# Substitutions at a nanobody's interface with an HPt domain

The target, an HPt domain-containing protein from Kordiimonas sediminis: MLDLRQSATVQQLISDVGEDAFLMLSEALIAEIQNAQQSLPRYLADKDWHMLEVDAHAMKSAARSFGAEALADACLDLEKYGQSSGTDGDAKAILNTFDTAAVETLNAIKKL

The starting binder, a nanobody: EVQLVESGGGLVQAGGSLRLSCVASGITYRLYFMAWYRQPPGNERDWVATILGVTKTYADSVKGRFTVSRDNAKNTLYLQMNSLEPEDTATYYCWDVSTRIWGQGTLVTVSS

In silico complex, binder last:
Amino acid sequence: MLDLRQSATVQQLISDVGEDAFLMLSEALIAEIQNAQQSLPRYLADKDWHMLEVDAHAMKSAARSFGAEALADACLDLEKYGQSSGTDGDAKAILNTFDTAAVETLNAIKKL
Amino acid sequence: EVQLVESGGGLVQAGGSLRLSCVASGITYRLYFMAWYRQPPGNERDWVATILGVTKTYADSVKGRFTVSRDNAKNTLYLQMNSLEPEDTATYYCWDVSTRIWGQGTLVTVSS
């Protein structure tokens, strides 16, 4: 089971900002993941490659900061798909992997 | 290649105000998860403030006096510092939390 508190990156973040701030930031991450679950598939469907790249990159960055590496890897694939203007990868497979990782990450955050 | 450059430091009297800027260059994405740190002379770097999406958090020592903000159109992170005190004297660094890239620092000296 994914345990975000086992991440060295998360441990350093907690050390730097304190437990209360960390929990507030984790709640912000829930909102950002839920928004990405709607926006990234929409950008892909609309072939808005610029916004797909930009917002996938942002979600990748936030996910890594919270030790959510599967979500970060899925966002990297979405970012690359946008960078290639829809030619680097299988859109359906990438979106399925992203949604699975997003749900797993949301569940892990709720157990904090 | 991403680079972060701080500016706006200088000498200011106690009680004064100063606005620091951190400009990111070489990026194609939003400054989403960013922080300010400071290093007082002869001491370790201390966390000052963090911004993730719309959520801002602050160290207790600066709460109510400092405000972090971001202008993604200009790829710039700001730190507004009010009611400055001699203990705020430090080199201030911006930090991209996700990429772990640090800026070069800008020196703030607060005289009594």
């Amino acid at each position: 089971m994914l345990d975000l508190r086992q991440s060295a990156t998360v441990q350093q973040l907690i050390s730097d900002v304190g437990e209360d701030a960390f929990l507030m930031l984790s709640e912000a991450l829930i909102a950002e993941i839920q928004n990405a679950q709607q926006s990234l598939p929409r950008y892909l469907a609309d072939k808005d490659w610029h916004m797909l790249e930009v917002d996938a990159h942002a979600m990748k960055s936030a996910a890594r900061s919270f030790g959510a590496e599967a979500l970060a890897d899925a966002c990297l694939d979405l970012e690359k798909y946008g960078q290639s203007s829809g030619t680097d990868g299988d859109a359906k497979a990438i979106l399925n992997t992203f949604d699975t990782a997003a749900v797993e990450t949301l569940n892990a955050i709720k157990k904090l | 290649e991403v680079q972060l450059v701080e500016s706006g430091g200088g000498l200011v009297q106690a009680g004064g105000s100063l606005r620091l800027s951190c400009v990111a260059s070489g990026i194609t994405y939003r400054l989403y998860f960013m922080a300010w740190y400071r290093q007082p002379p002869g001491n370790e770097r201390d966390w000052v403030a963090t911004i993730l999406g719309v959520t801002k958090t602050y160290a207790d020592s600066v709460k109510g006096r400092f405000t972090v903000s971001r202008d993604n159109a200009k790829n710039t992170l700001y730190l507004q510092m009010n009611s400055l005190e001699p203990e705020d004297t430090a080199t201030y660094y911006c930090w991209d939390v996700s990429t772990r890239i640090w800026g070069q620092g800008t020196l703030v000296t607060v005289s009594s």

The site is helical. It offers hydrophobic residues (L13, V17, M24, L25, F66), small ones (A58, S61, A62, S65) and charged ones (D16, E32, D55, R64). All contacts and outcomes here are computed from predicted structures, not measured.

Numbering is sequential along each chain, without an antibody scheme. Substitutions are always in the binder, and the baseline is the best design so far.

## 1. G53S

Binder G53, in CDR2, grazes target E32. Would G53S make a poorer binder?

No, it is predicted to make a better one, and this mutant becomes the baseline. S53 forms a backbone hydrogen bond to target E32, and binder V54 settles against target E32 and N35. This anchoring of CDR2 probably outweighs the lost links from binder R30 to target D55 and binder Y32 to target E32.

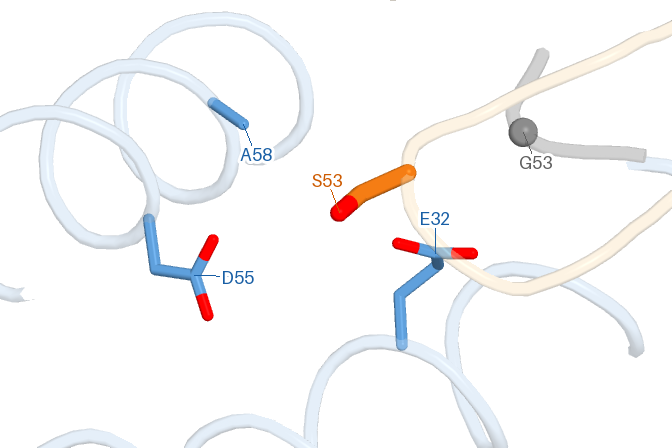
G53S near target E32, D55 and A58, with the old side chain gray, the new one orange and target residues blue. Throughout, dashed lines are the polar contacts of just the one model drawn; a bond that most other predictions lack is treated as absent in the text.

## 2. Y32M/S98L

Binder Y32, in CDR1, rests on target H57 and A58, while S98, in CDR3, hydrogen-bonds to target S65. Which binds more strongly, Y32M/S98L or the baseline?

The baseline, by a wide predicted margin. M32 keeps only target A58, and L98 merely brushes target S61 and S65. Losing the ring, the hydrogen bond or both could be responsible.

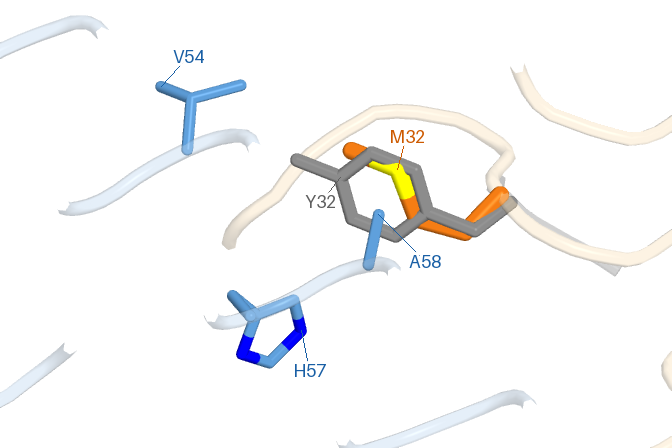
Y32M near target V54, H57 and A58.

## 3. R30Y

Binder R30, in CDR1, now scarcely reaches target V54. What is the verdict on R30Y?

No real change is predicted, so the baseline stays. Y30 only skims target H57, apparently trading one marginal contact for another.

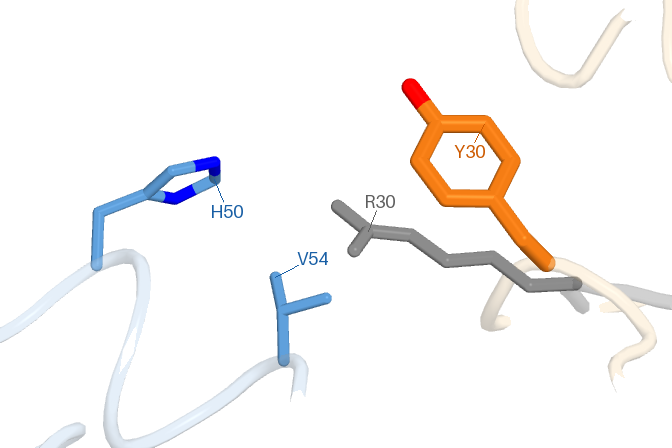
R30Y near target H50 and V54.

## 4. R30F/Y32Q/T55N

Binder R30 grazes target V54, Y32 lies on target H57 and A58, and T55, in CDR2, meets target A28 and hydrogen-bonds to E32. Would R30F/Y32Q/T55N weaken binding?

Yes, predicted binding falls. F30 gains packing on target V54, but Q32 loses target H57. N55 moves to target A31, keeping a hydrogen bond to E32 but losing the backbone one. These losses plausibly outweigh the gain, though no substitution can be singled out.

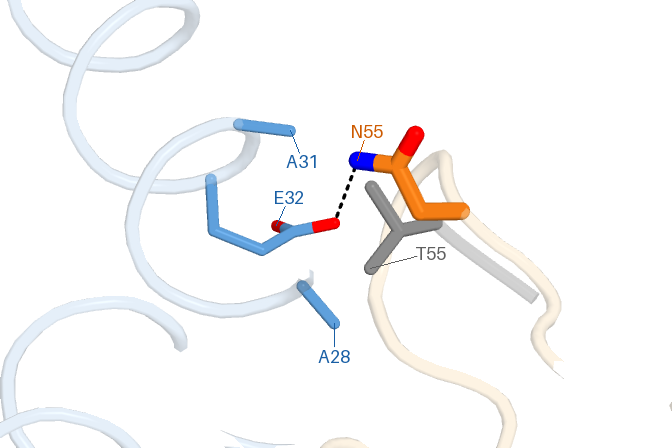
T55N near target A28, A31 and E32.

## 5. Y32T/L52H/T57W

Binder Y32 contacts target H57 and A58, while CDR2's L52 and T57 contact target E32 and M24, respectively. How does Y32T/L52H/T57W rank against the baseline?

The baseline is predicted to bind far more strongly. The mutant cannot be placed reliably on the target, so there are no contacts to explain the result.

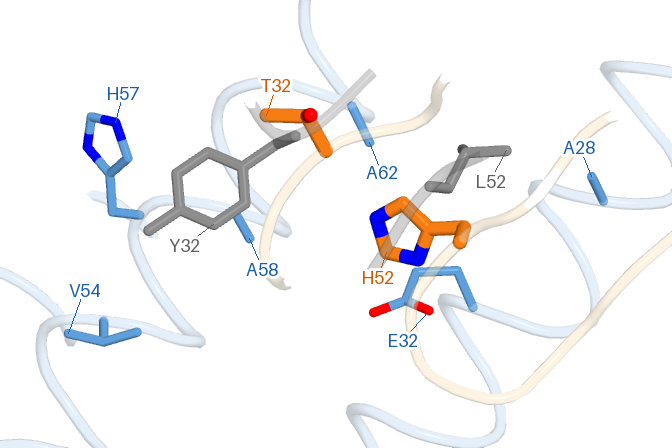
L52H and Y32T with target A28, E32, V54, H57, A58 and A62.

## 6. V54T/V97T/S98D

Binder V54 lies against target E32 and N35, with a backbone hydrogen bond to E32. In CDR3, V97 brushes target L13 and S65, and S98 hydrogen-bonds to S65. How does V54T/V97T/S98D fare?

Predicted binding is about the same, and the baseline stands. The binder shifts: T97 hydrogen-bonds to target S65, and D98 meets target S61 and forms a salt bridge with R64. T54 has no stable contact, so losses in CDR2 may cancel gains in CDR3.

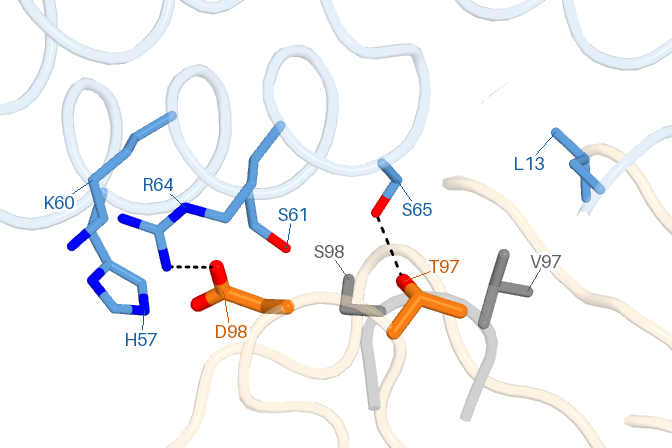
S98D and V97T near target L13, S61, R64 and S65.

## 7. R30Y/T57V

Binder R30 grazes target V54, and T57 sits on target M24. Suppose R30Y/T57V is present: is the binder poorer?

No, it is predicted to be better, and both substitutions enter the baseline. Y30 packs against target V54 and H57, while V57 reaches target L25 as well as M24. R30Y alone is neutral, which points to T57V or the pairing. Replacing threonine's hydroxyl with a methyl likely suits the hydrophobic patch.

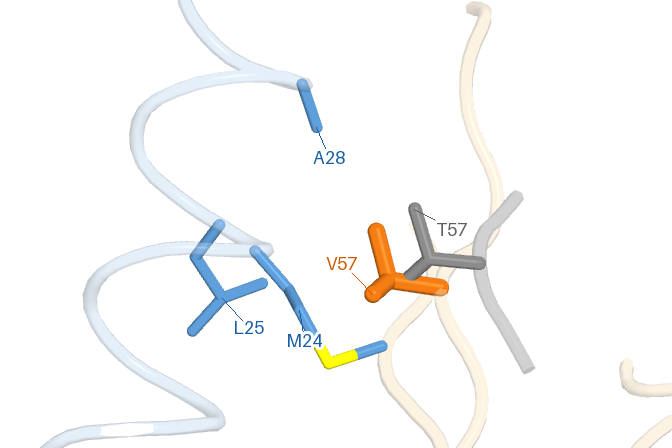
T57V near target M24, L25 and A28.

## 8. S98D

Binder S98 now touches target S61 and S65 only lightly. Which binds more strongly, S98D or the baseline?

Neither: they are computed to be about equivalent, and the baseline is kept. D98 packs against and hydrogen-bonds to target S61, but forms no salt bridge. Binder Y37 loses contacts with target D16 and V17, perhaps offsetting the gain.

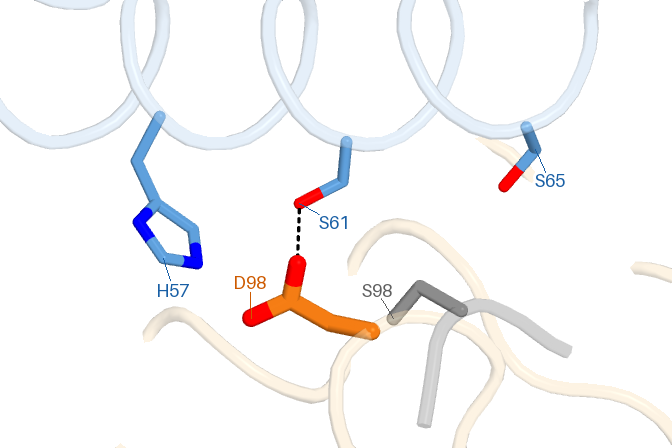
S98D near target H57, S61 and S65.

## 9. Y32I

Binder Y32 spans target V54 and A58. What is the verdict on Y32I?

Unfavorable, with weaker predicted binding. I32 retains target A58 but loses target V54, suggesting that in this pose the shorter side chain cannot cover the same surface.

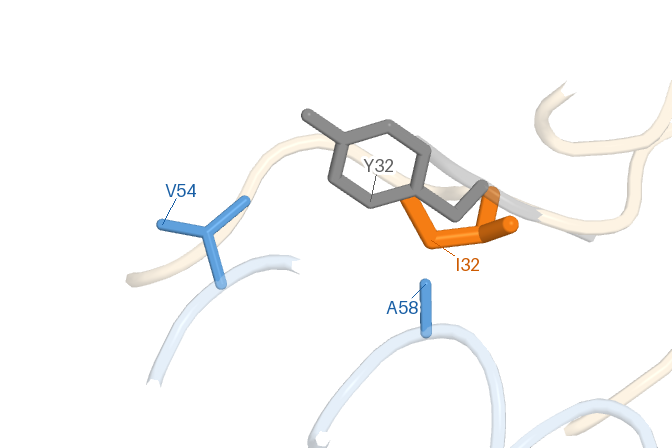
Y32I near target V54 and A58.

## 10. Y30P/V54A

Binder Y30 rests on target V54 and H57. The binder's own V54 meets target E32 and N35, with a backbone hydrogen bond to E32. Would Y30P/V54A make a poorer binder?

Yes, according to the prediction. P30 makes no lasting contact, and A54 hardly reaches target E32. Both loops lose packing, which a new hydrogen bond from binder Y29 to target E79 apparently cannot replace.

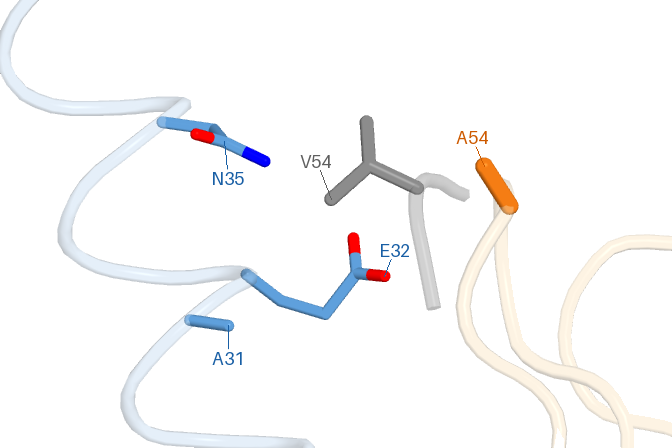
V54A near target A31, E32 and N35.

## 11. F33G/R100L

Binder F33, in CDR1, nestles against target A62, S65 and F66. R100, in CDR3, contacts target Q12 and forms a salt bridge with D16. Which binds more strongly, F33G/R100L or the baseline?

The baseline is predicted to be far stronger. Neither new residue holds on to the target. Removing a central aromatic ring and removing a charge pair could each be costly, and this mutant does not separate them.

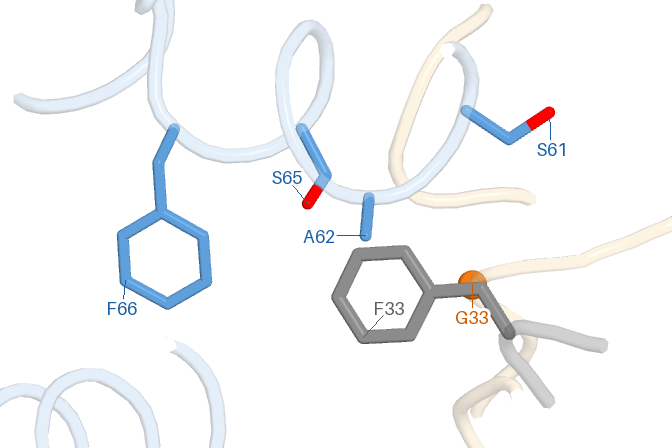
F33G near target S61, A62, S65 and F66.

## 12. Y32I/S53G/S98D

Binder Y32 covers target V54 and A58, S53 has a backbone hydrogen bond to target E32, and S98 skims target S61 and S65. What is the verdict on Y32I/S53G/S98D?

Favorable: predicted binding is far stronger, and this becomes the baseline. The pose shifts, with I32 against target E32 and A58 and G53 just brushing E32. D98 hydrogen-bonds to target S61 and forms a salt bridge with R64, while binder F33 gains target L13 and L25.

Alone, Y32I is unfavorable and S98D neutral, and S53G undoes an earlier gain. The substitutions therefore seem to cooperate, perhaps because smaller residues at 32 and 53 let the binder settle where D98 reaches target R64.

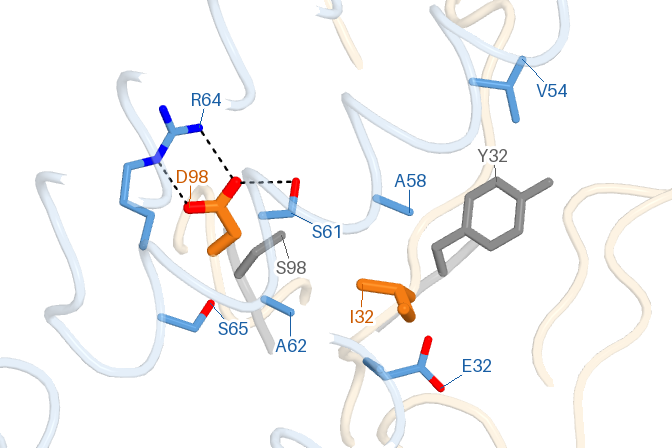
Y32I and S98D near target E32, A58, S61 and R64.

## 13. I32V/T50F

Binder I32 contacts target E32 and A58, and T50, in CDR2, contacts target L25. Would I32V/T50F weaken binding?

No, predicted binding is about as good as before, and the baseline stays. V32 exchanges target E32 for A62, while F50 spreads across target L13, V17 and L25. The ring seems to fit, but the added packing brings no net gain in this pairing.

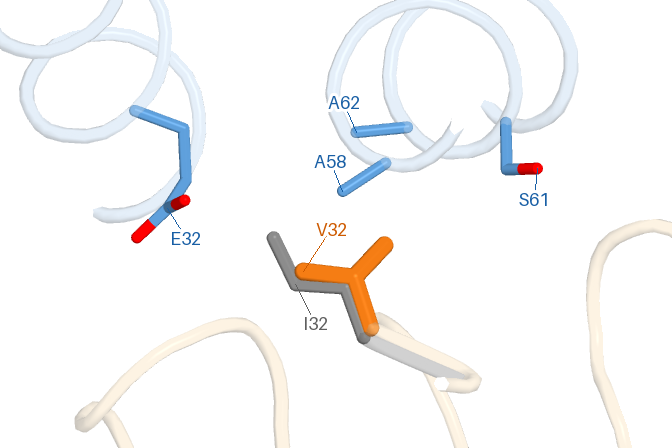
I32V near target E32, A58, S61 and A62.

## 14. I32L/R100Y

Binder I32 lies on target E32 and A58, while R100 now only grazes target T9 and Q12. How does I32L/R100Y rank against the baseline?

Far below it in predicted binding. L32 keeps the same partners, and Y100 brushes target T9. Binder Y30 loses target A58, and D98 loses its hydrogen bond to target S61. Leucine's different branching may unsettle its neighbors, or arginine's charge may matter, but the contacts hardly explain so large a drop.

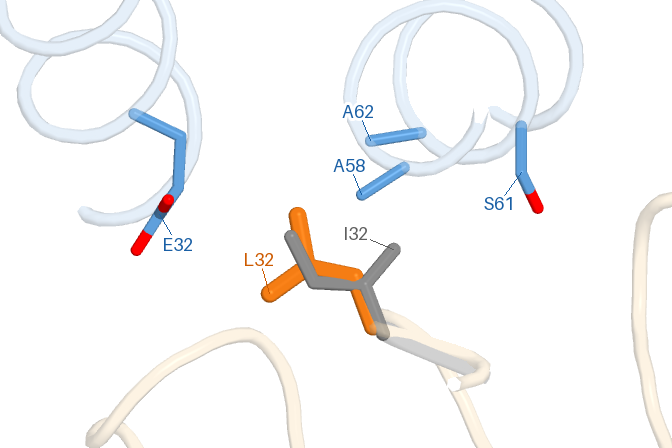
I32L near target E32, A58, S61 and A62.

## 15. I32L/D98H

Binder I32 meets target E32 and A58, and D98 hydrogen-bonds to target S61 and pairs with R64. What is the verdict on I32L/D98H?

Unfavorable, as weaker binding is expected. L32 again keeps its partners. H98 touches target S61 and R64 and hydrogen-bonds to the S61 backbone, but the salt bridge is gone. That loss is a plausible cause, although leucine may contribute.

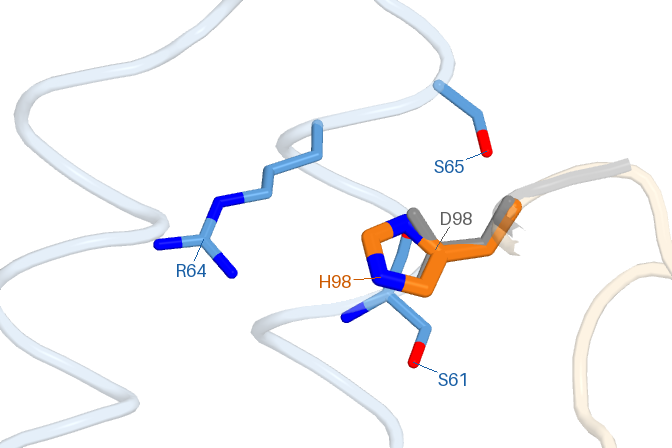
D98H near target S61, R64 and S65.

## 16. L52I/G53Y/V54I

Binder L52 sits among target L25, A28, L29 and F66, while binder G53 and V54 skim target E32. Suppose L52I/G53Y/V54I is present: is the binder poorer?

Yes, it is predicted to be far poorer. I52 contacts only target A28 and E32. Y53 hydrogen-bonds to target D55 and packs on A58, and both Y53 and I54 make backbone hydrogen bonds to target E32. Binder Y30 loses target V54 and A58, possibly crowded out by the new ring. The added hydrogen bonds seem not to repay the lost hydrophobic packing.

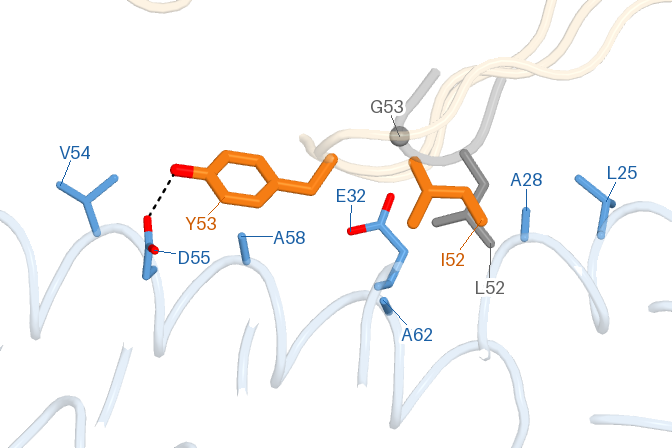
L52I and G53Y near target L25, A28, E32, D55 and A58.

## 17. Y30G

Binder Y30 leans on target V54 and A58. Which binds more strongly, Y30G or the baseline?

The baseline, by a large computed margin. G30 scarcely reaches either residue, and binder F33 loses target L13. The tyrosine probably both supplies packing and steadies CDR1.

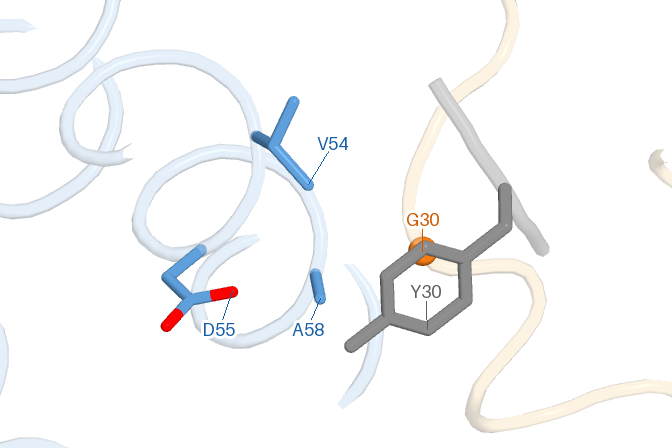
Y30G near target V54, D55 and A58.

## What this target wants from a binder

The best design is mutant 12, which differs from the start by R30Y/Y32I/T57V/S98D: EVQLVESGGGLVQAGGSLRLSCVASGITYYLIFMAWYRQPPGNERDWVATILGVTKVYADSVKGRFTVSRDNAKNTLYLQMNSLEPEDTATYYCWDVDTRIWGQGTLVTVSS

Its interface is modelled with confidence, and it is predicted to bind far better than the starting nanobody.

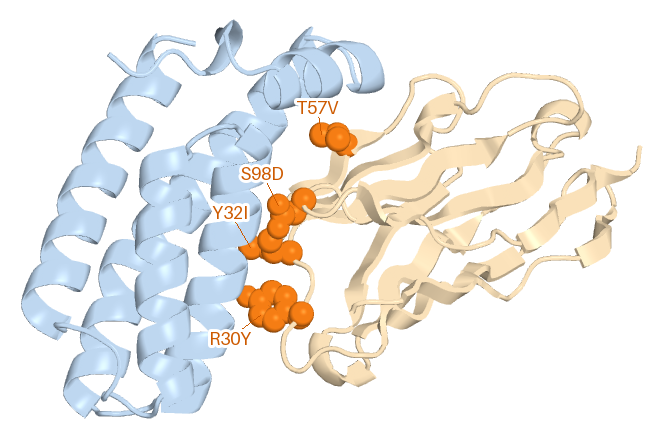
The final complex, with the target pale blue, the binder pale orange and side chains that differ from the start as orange spheres.

The predictions favor a hydrophobic center. Binder F33 supplies an aromatic ring against target L13, L25, S65 and F66. Aliphatic side chains suit binder positions 52 and 57, with L52 on target L25, A28, L29 and F66, and V57 on target A21, M24 and L25. From the framework, W47 covers target V17 and Y37 hydrogen-bonds to target D16.

Around that center, they favor a ring at binder position 30, over target V54 and A58. They also favor isoleucine at 32, glycine at 53 and aspartate at 98 as a set, with the aspartate engaging target S61 and R64.

They disfavor glycine at binder position 30, along with combinations that strip the ring from 33, put leucine at 32, remove the acid at 98, or replace L52 while adding bulk to CDR2. These preferences depend on context: a substitution that lowers predicted binding alone can belong to the best combination.